Nanobody variants against a Streptomyces RelE/ParE family toxin

The starting design is a 117-residue nanobody (VHH) modelled against a RelE/ParE family toxin from a Streptomyces type II toxin-antitoxin system.

Target sequence: MSADWHWDYDPDHEHVAGGIPGHVVAEVERLASQLVDLARTGIDVSDFGNGPRPGGLRRMDAAGGWFYFLVAPRATLIIIVRIVPPFDAL

Starting design: EVQLVESGGGLVQPGRSLTLSCAASGFSTSDMVMGWYRQAPGKQRELVAAIGKEGTNYADSVKGRFTISRDNAKNSIYLQMNSLRPEDTALYYCAAIGVWNTIYWYWGQGTQVTVSS

Predicted complex (target, then binder):
């Protein structure tokens, strides 16, 4: 198993998660951690979520909204790039 | 409704073998990543083996001794456990991981494996 897998925000936590309700951020981070755990078991997570093409930007539903992420296998990294909270959470 | 039912656990002597079974209902096992996890007292739950669309993966501690398999006709997965050691003593869980709009985890209730003299 590859223990090198991690997730992170790009460019950083404040730019991506700043101003997002806490329960939404918590759910996004829980899902990111699950993706990391699955990747550490050797499962190919590059196709997880929805997106227009393989290897590109992916999205997953979270807390009634969704988030966008990238899977960078050579860097063993999952990168959260945007969180879209649900309308009711604004 | 997704259900997972494990069976085949028990008390066995070191060096012996067991086969665990997990019968799935409410979905096809070929549509999900399936796995076996285990948890020993005082330890965190850990992956033992996983089977997906494109292959299998094993924890280093069981590689060469355990084999995961899938039987589509019975909608079931199995864990063949050979050369059992006391360190394999744990509650073994079947898991199904569905990935559609988000990640869905489904767990069985577990089956106990005890390896002891």
């Amino acid at each position: 198993m590859s223990a090198d897998w991690h997730w992170d925000y790009d460019p950083d936590h404040e730019h991506v998660a700043g101003g997002i309700p806490g329960h939404v951020v918590a759910e996004v981070e829980r899902l990111a951690s699950q993706l990391v755990d699955l990747a550490r078991t050797g499962i190919d997570v590059s196709d997880f979520g929805n997106g227009p093409r393989p290897g590109g930007l992916r999205r997953m539903d979270a807390a009634g909204g969704w988030f966008y992420f990238l899977v960078a296998p050579r860097a063993t990294l999952i990168i959260i790039v945007r969180i879209v909270p649900p309308f009711d959470a604004l | 409704e997704v259900q997972l039912v494990e069976s085949g656990g028990g008390l066995v002597q070191p060096g012996r073998s067991l086969t665990l079974s997990c019968a799935a209902s409410g979905f096809s096992t070929s549509d999900m990543v399936m796995g076996w996890y285990r948890q020993a007292p005082g330890k965190q739950r850990e992956l033992v083996a996983a089977i997906g669309k494109e292959g299998t993966n094993y924890a280093d501690s069981v590689k060469g001794r355990f084999t995961i398999s899938r039987d589509n006709a019975k909608n079931s997965i199995y864990l063949q456990m050979n050369s059992l050691r006391p360190e394999d003593t744990a509650l073994y869980y079947c898991a199904a991981i569905g990935v559609w709009n988000t990640i869905y985890w489904y767990w069985g209730q577990g089956t106990q494996v005890t390896v002891s003299s």

All structures and effects on binding are computed, and none is measured by experiment. Residues are numbered sequentially along each chain, without an antibody numbering scheme.

The binder's CDR3 lies across a target helix and the neighbouring loop and strand. Binder I103 rests against target L31, L35 and M60, while I97 meets target L38 and V99 meets target F48. W105 covers target Q34 and L38, and N101 and T102 hydrogen-bond to target D61. Outside CDR3, binder V33, L47 and N57 contact the target stretch from T41 to I43. Each design is built on and compared with the baseline, the best design so far.

1. The first edits are Y58N/W100K, and the predicted outcome is a large improvement in binding. In CDR3, W100 only grazes target G49 and N50, whereas K100 hydrogen-bonds to the backbone of target D47 and G49 and uses its own backbone to bond to N50. Binder V99 and N101 also gain bonds to this loop, though N101 loses some contact with target D61. Lysine plausibly suits the loop's carbonyl oxygens, despite the positive charge of target R58 nearby. Binder position 58 in CDR2 gives up only a faint contact with target M1, but the effects of the edits are not separated. Both enter the baseline.

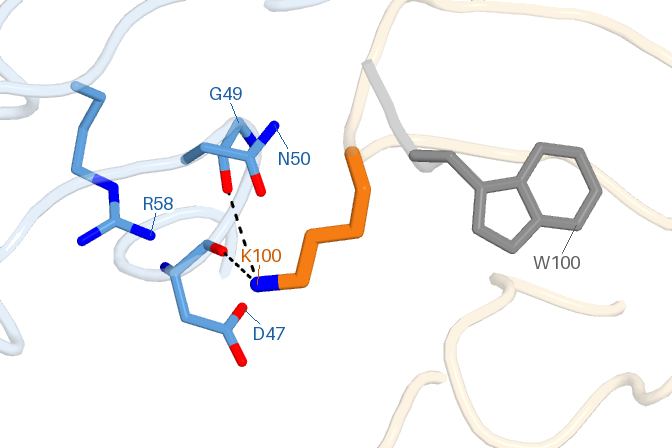
W100K beside target D47, G49, N50 and R58, with the old side chain gray, the new one orange and target residues blue. In every panel, a dashed line is a polar contact in that particular model; some don't hold up in repeat predictions, and the text doesn't count them.

2. With N57F/N101F, the binder is predicted to hold the target less firmly. Phenylalanine cannot make asparagine's side-chain hydrogen bonds, so CDR2 position 57 loses its bond to the target T41 backbone and position 101 its bond to target N50. Binder K100 also lets go of the backbone of target D47 and G49.

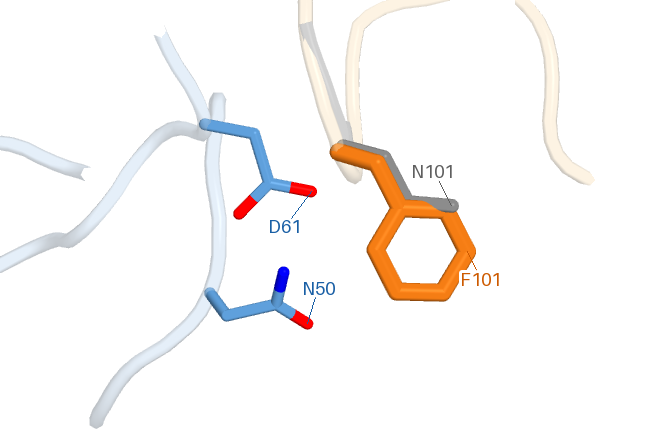
N101F with target N50 and D61.

3. G52V/W105N underperforms the baseline by a wide margin in predicted binding. V52 in CDR2 sits more fully against target I43 than glycine does, and N105 turns a slight contact with target Q34 into a hydrogen bond. However, the binder shifts, separating its V33 from target F48 and breaking the bond from N57 to target T41. These losses may outweigh the local gains.

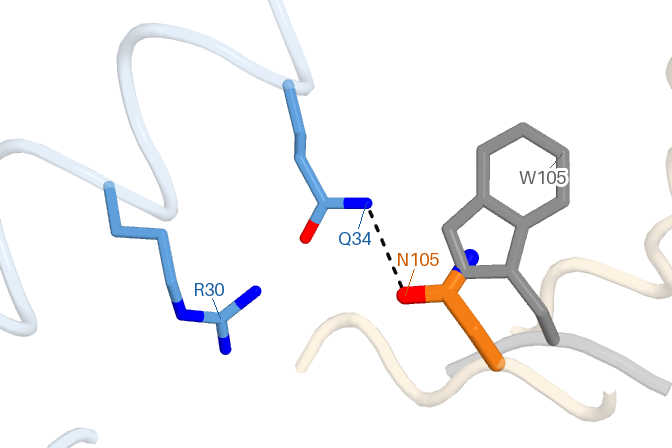
W105N with target R30 and Q34.

4. For this binder, I51W/I97L greatly hinders predicted binding. In the baseline, I51 in CDR2 brushes target I43, and I97 lies against target L38. The variant cannot be placed reliably on the target, so its contacts offer no explanation.

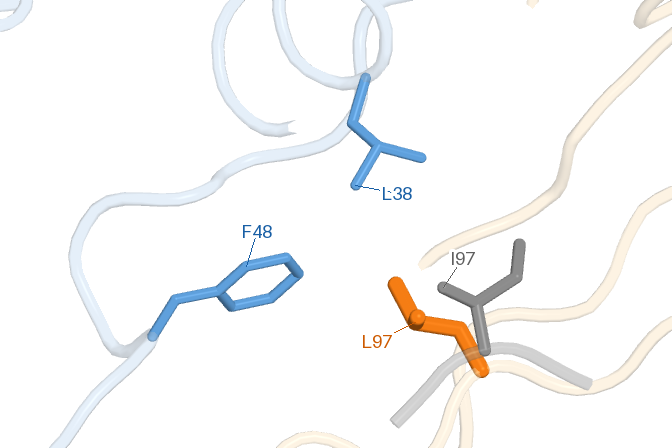
I97L with target L38 and F48.

5. The K100R/W105Y variant is dropped, as it is expected to bind far worse. Y105 settles against target Q34, but R100 only skims the loop to which lysine bonds, and binder I103 loses target L38. The missing loop bonds are a likely cost, although either edit could be responsible.

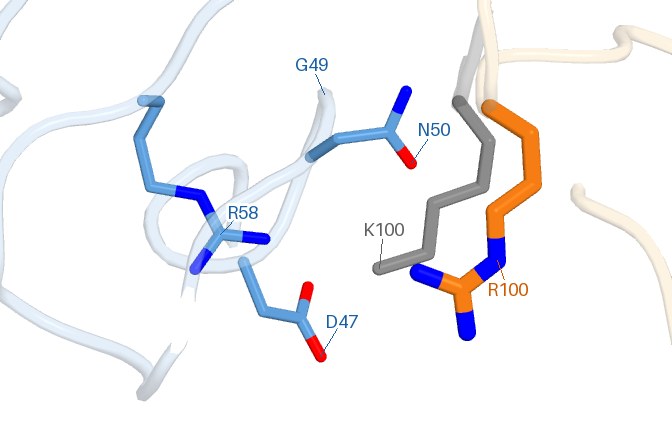
K100R with target D47, G49, N50 and R58.

6. The binder receives K100W/N101Y, and the computed outcome is a steep decline in binding. The main chain at these positions still bonds to target N50 and D61, but the side-chain bonds to target D47, G49 and N50 disappear. Aromatic bulk appears to be a poor substitute for polar contacts along this loop.

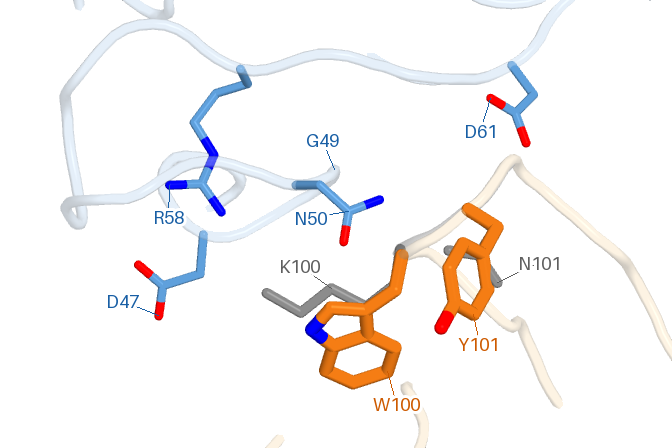
K100W/N101Y with target D47, G49, N50, R58 and D61.

7. With T102M/I103V, the modelled hold on the target is much weaker, and no dependable placement emerges. Methionine lacks the hydroxyl with which T102 bonds to the target D61 backbone. Valine is shorter than I103, which in the baseline reaches target L31, Q34, L35, L38 and M60. Either loss could matter.

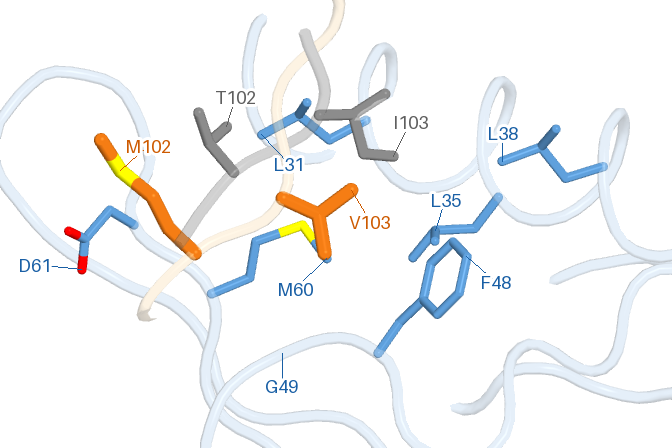
T102M/I103V with target L31, L35, L38, M60 and D61.

8. G52Y/I103Y roughly matches the baseline in predicted binding and is not carried forward. Y52 lies against target I43 and F48, and neighbouring binder K53 gains a salt bridge to target D47. Y103 keeps the helix contacts but loses target M60, while bonds from binder K100 to target N50 and from T102 to target D61 break. Gains in CDR2 may offset losses in CDR3.

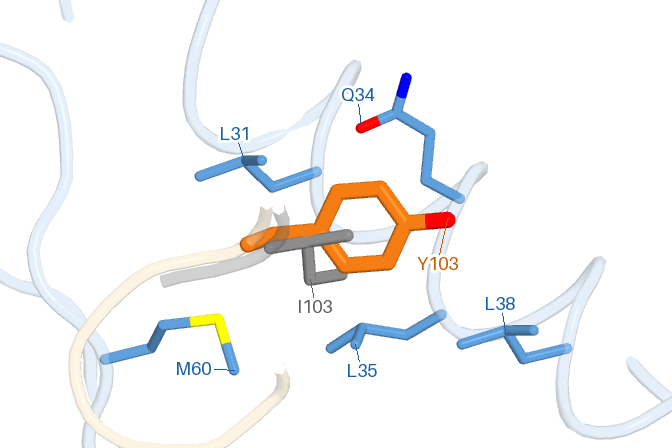
I103Y with target L31, Q34, L35, L38 and M60.

9. V99L/I103T strongly hinders binding in the prediction. L99 still touches target F48 but loses the main-chain pairing with G49. The smaller, polar T103 leaves the target helix, retaining M60 and bonding to D61. The binder also moves, and its N57 loses hold of target T41's backbone and G42. This suggests that a hydrogen bond cannot replace coverage of the helix's leucines.

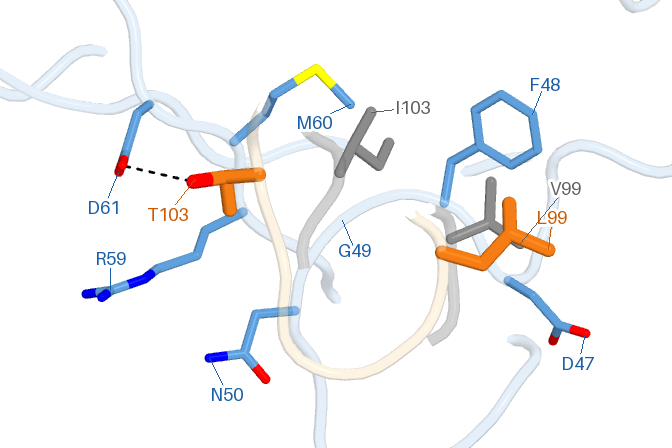
V99L/I103T with target F48, G49, M60 and D61, the old binder overlaid on the new pose.

10. The E54H/I97L variant is set aside, with far worse predicted binding. H54 in CDR2 makes only a glancing contact with target D44, and L97 meets target L38 as isoleucine does. Elsewhere, binder K100 loses its bond to target G49 and I103 loses target L38, so the damage may be indirect.

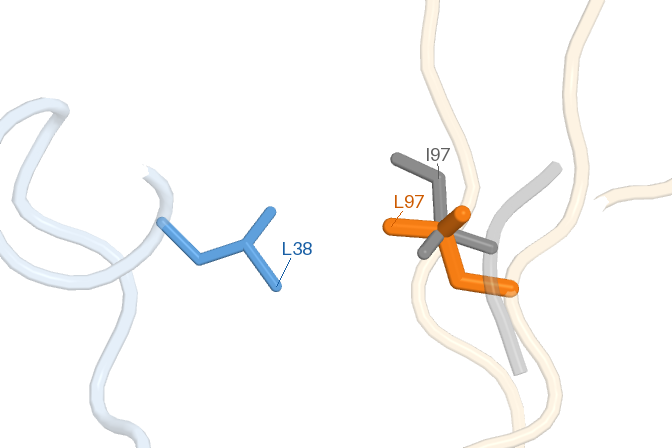
I97L with target L38.

11. The edits V33W/V99W produce a large decline in predicted binding. In the baseline both valines, in CDR1 and CDR3 respectively, press against target F48. The variant has no reliable bound arrangement, possibly because tryptophans are too large for the space around that ring.

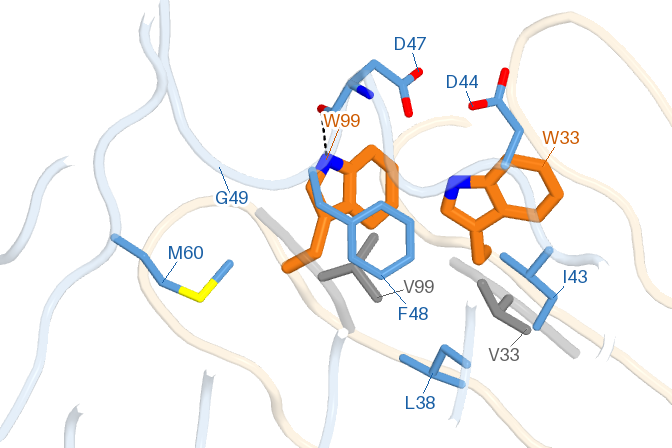
V33W/V99W with target L38, I43, F48, G49 and M60.

12. With E54R/I97L, the binder is expected to grip less firmly. Position 54 makes no stable target contact before or after, while L97 moves from target L38 to F48. Binder K100 loses its bonds to target D47 and G49. Leucine's different branching may disturb CDR3, as the designs containing I97L all fall behind, but that edit is not tested alone.

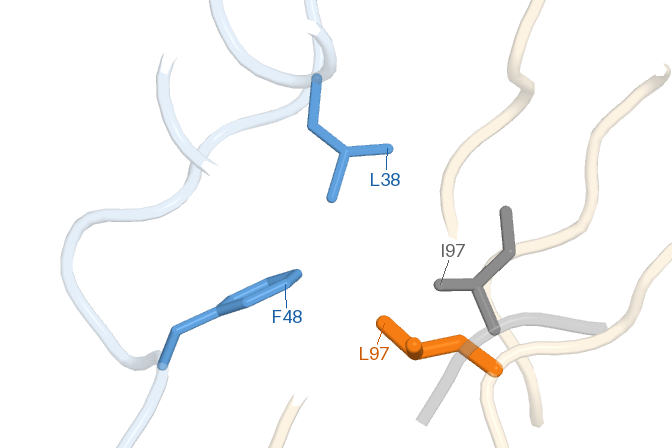
I97L with target L38 and F48.

13. N101K/I103F falls far short of the baseline in computed binding. The edits replace an asparagine bonded to target N50 and an isoleucine fitted between the target helix and M60. The resulting placement is too uncertain to show which replacement matters.

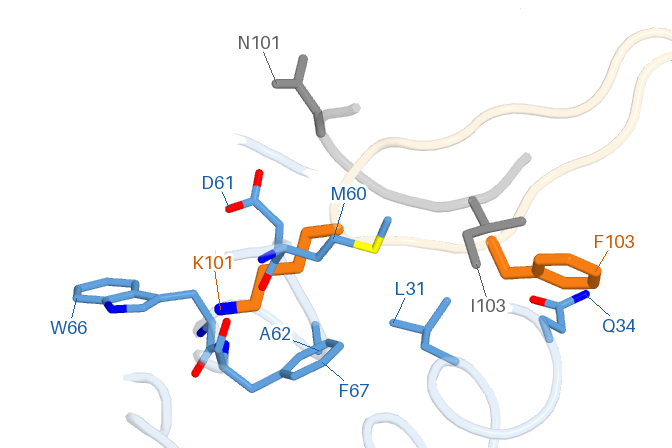
N101K/I103F with target L31, Q34, M60 and D61, the variant overlaid on the earlier design's pose.

14. For this binder, G52Y/N58Y helps predicted binding. Where glycine scarcely reaches target I43, Y52 lies against I43, D47 and F48 and hydrogen-bonds to D47. Binder K53 again forms a salt bridge to target D47, this time with I103 in place. Position 58 returns to tyrosine with no lasting target contact, which makes Y52 the likelier source of the gain. Both edits enter the baseline.

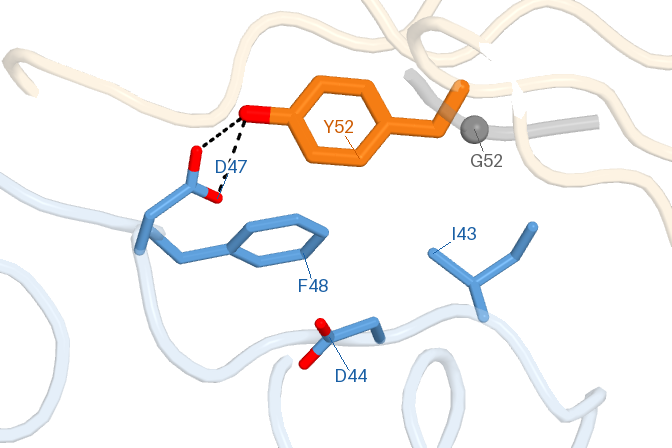
G52Y with target I43, D44, D47 and F48.

15. The K53L/I103P variant is dropped, with much weaker modelled binding. Uncharged L53 cannot keep the salt bridge to target D47. P103 retains target L31 and M60 but loses Q34, L35 and L38, and its ring may constrain the CDR3 backbone. Both a charge pair and hydrophobic coverage are lost, so neither edit can be singled out.

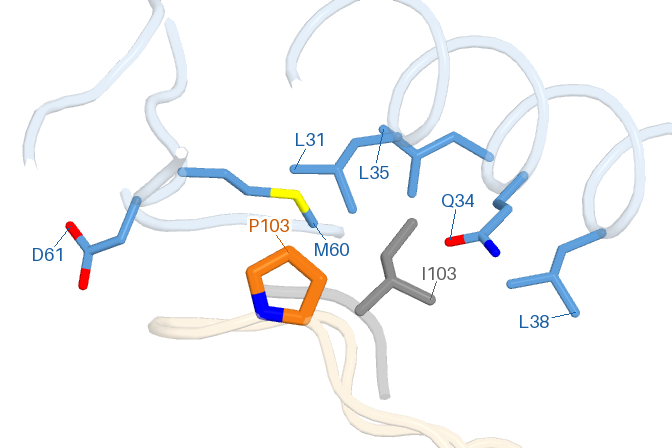
I103P with target L31, Q34, L35, L38, M60 and D61.

16. The binder receives N101V/T102H, and the predicted outcome is a decline in binding. V101 keeps the main-chain bond to target D61 and rests against it, but cannot bond to target N50. H102 only brushes target M60 and D61, giving up threonine's bond to the D61 backbone. The lost polar contacts probably account for the decline.

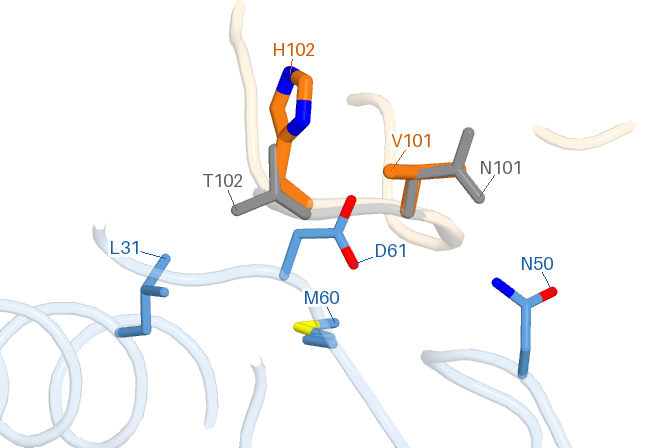
N101V/T102H with target L31, N50, M60 and D61.

17. With K100R/N101G, the binder is predicted to hold the target about as firmly, and the baseline stays. Unlike in design 5, R100 keeps the bonds to the backbone of target D47 and G49, and it adds a salt bridge to D47. G101 preserves the main-chain bond to target D61 but loses the bond to N50. These effects may cancel, and arginine's fit seems to depend on the surrounding residues.

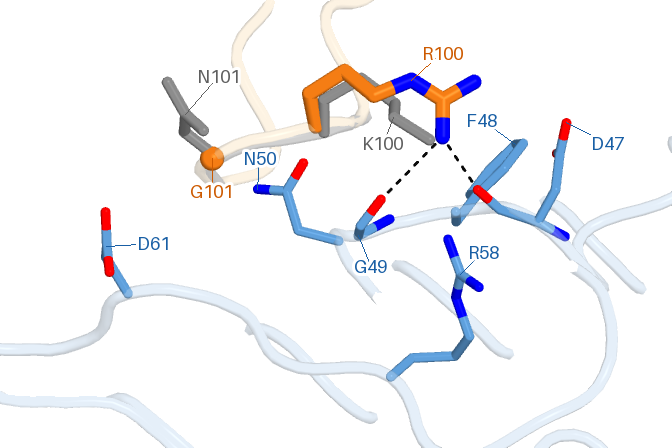
K100R/N101G with target D47, G49, N50, R58 and D61.

The best overall is design 14, which differs from the start by G52Y/W100K. Its interface is modelled with confidence, and it is predicted to bind far better than the starting design.

Final design: EVQLVESGGGLVQPGRSLTLSCAASGFSTSDMVMGWYRQAPGKQRELVAAIYKEGTNYADSVKGRFTISRDNAKNSIYLQMNSLRPEDTALYYCAAIGVKNTIYWYWGQGTQVTVSS

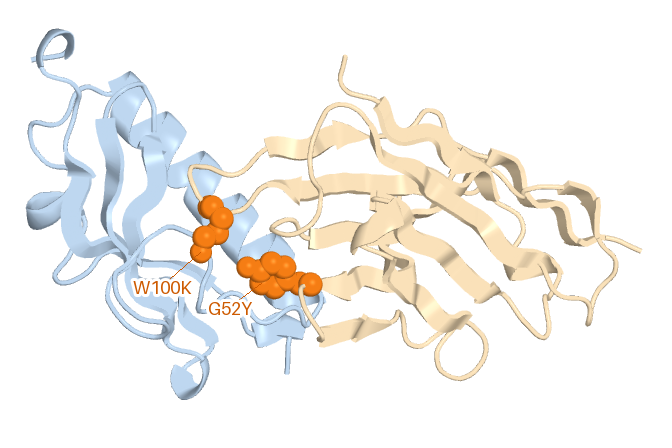
The whole final complex, with the target pale blue, the binder pale orange and side chains that differ from the start as orange spheres.

The predictions favor a binder that covers the target's hydrophobic surface and hydrogen-bonds along its edges. Branched aliphatic side chains supply most of the coverage: binder I103 against target L31, L35, L38 and M60, I97 against target L38, and V33 and V99 against target F48. Binder W105 adds an aromatic contact to target L38. At the target loop from D47 to N50, the favored binder residues are a long, positively charged donor at 100, tyrosine at 52 and lysine at 53. Small polar side chains at binder 57, 101 and 102 bond to target T41, N50 and D61 respectively, though glycine at 101 is tolerated alongside R100.

The predictions disfavor designs with tryptophans at binder 33 and 99, leucine at 97, aromatics at 100 or 101, bulkier residues at 102, smaller ones at 103, or a replacement for W105. Because the edits come in pairs, these single-position preferences remain inferences.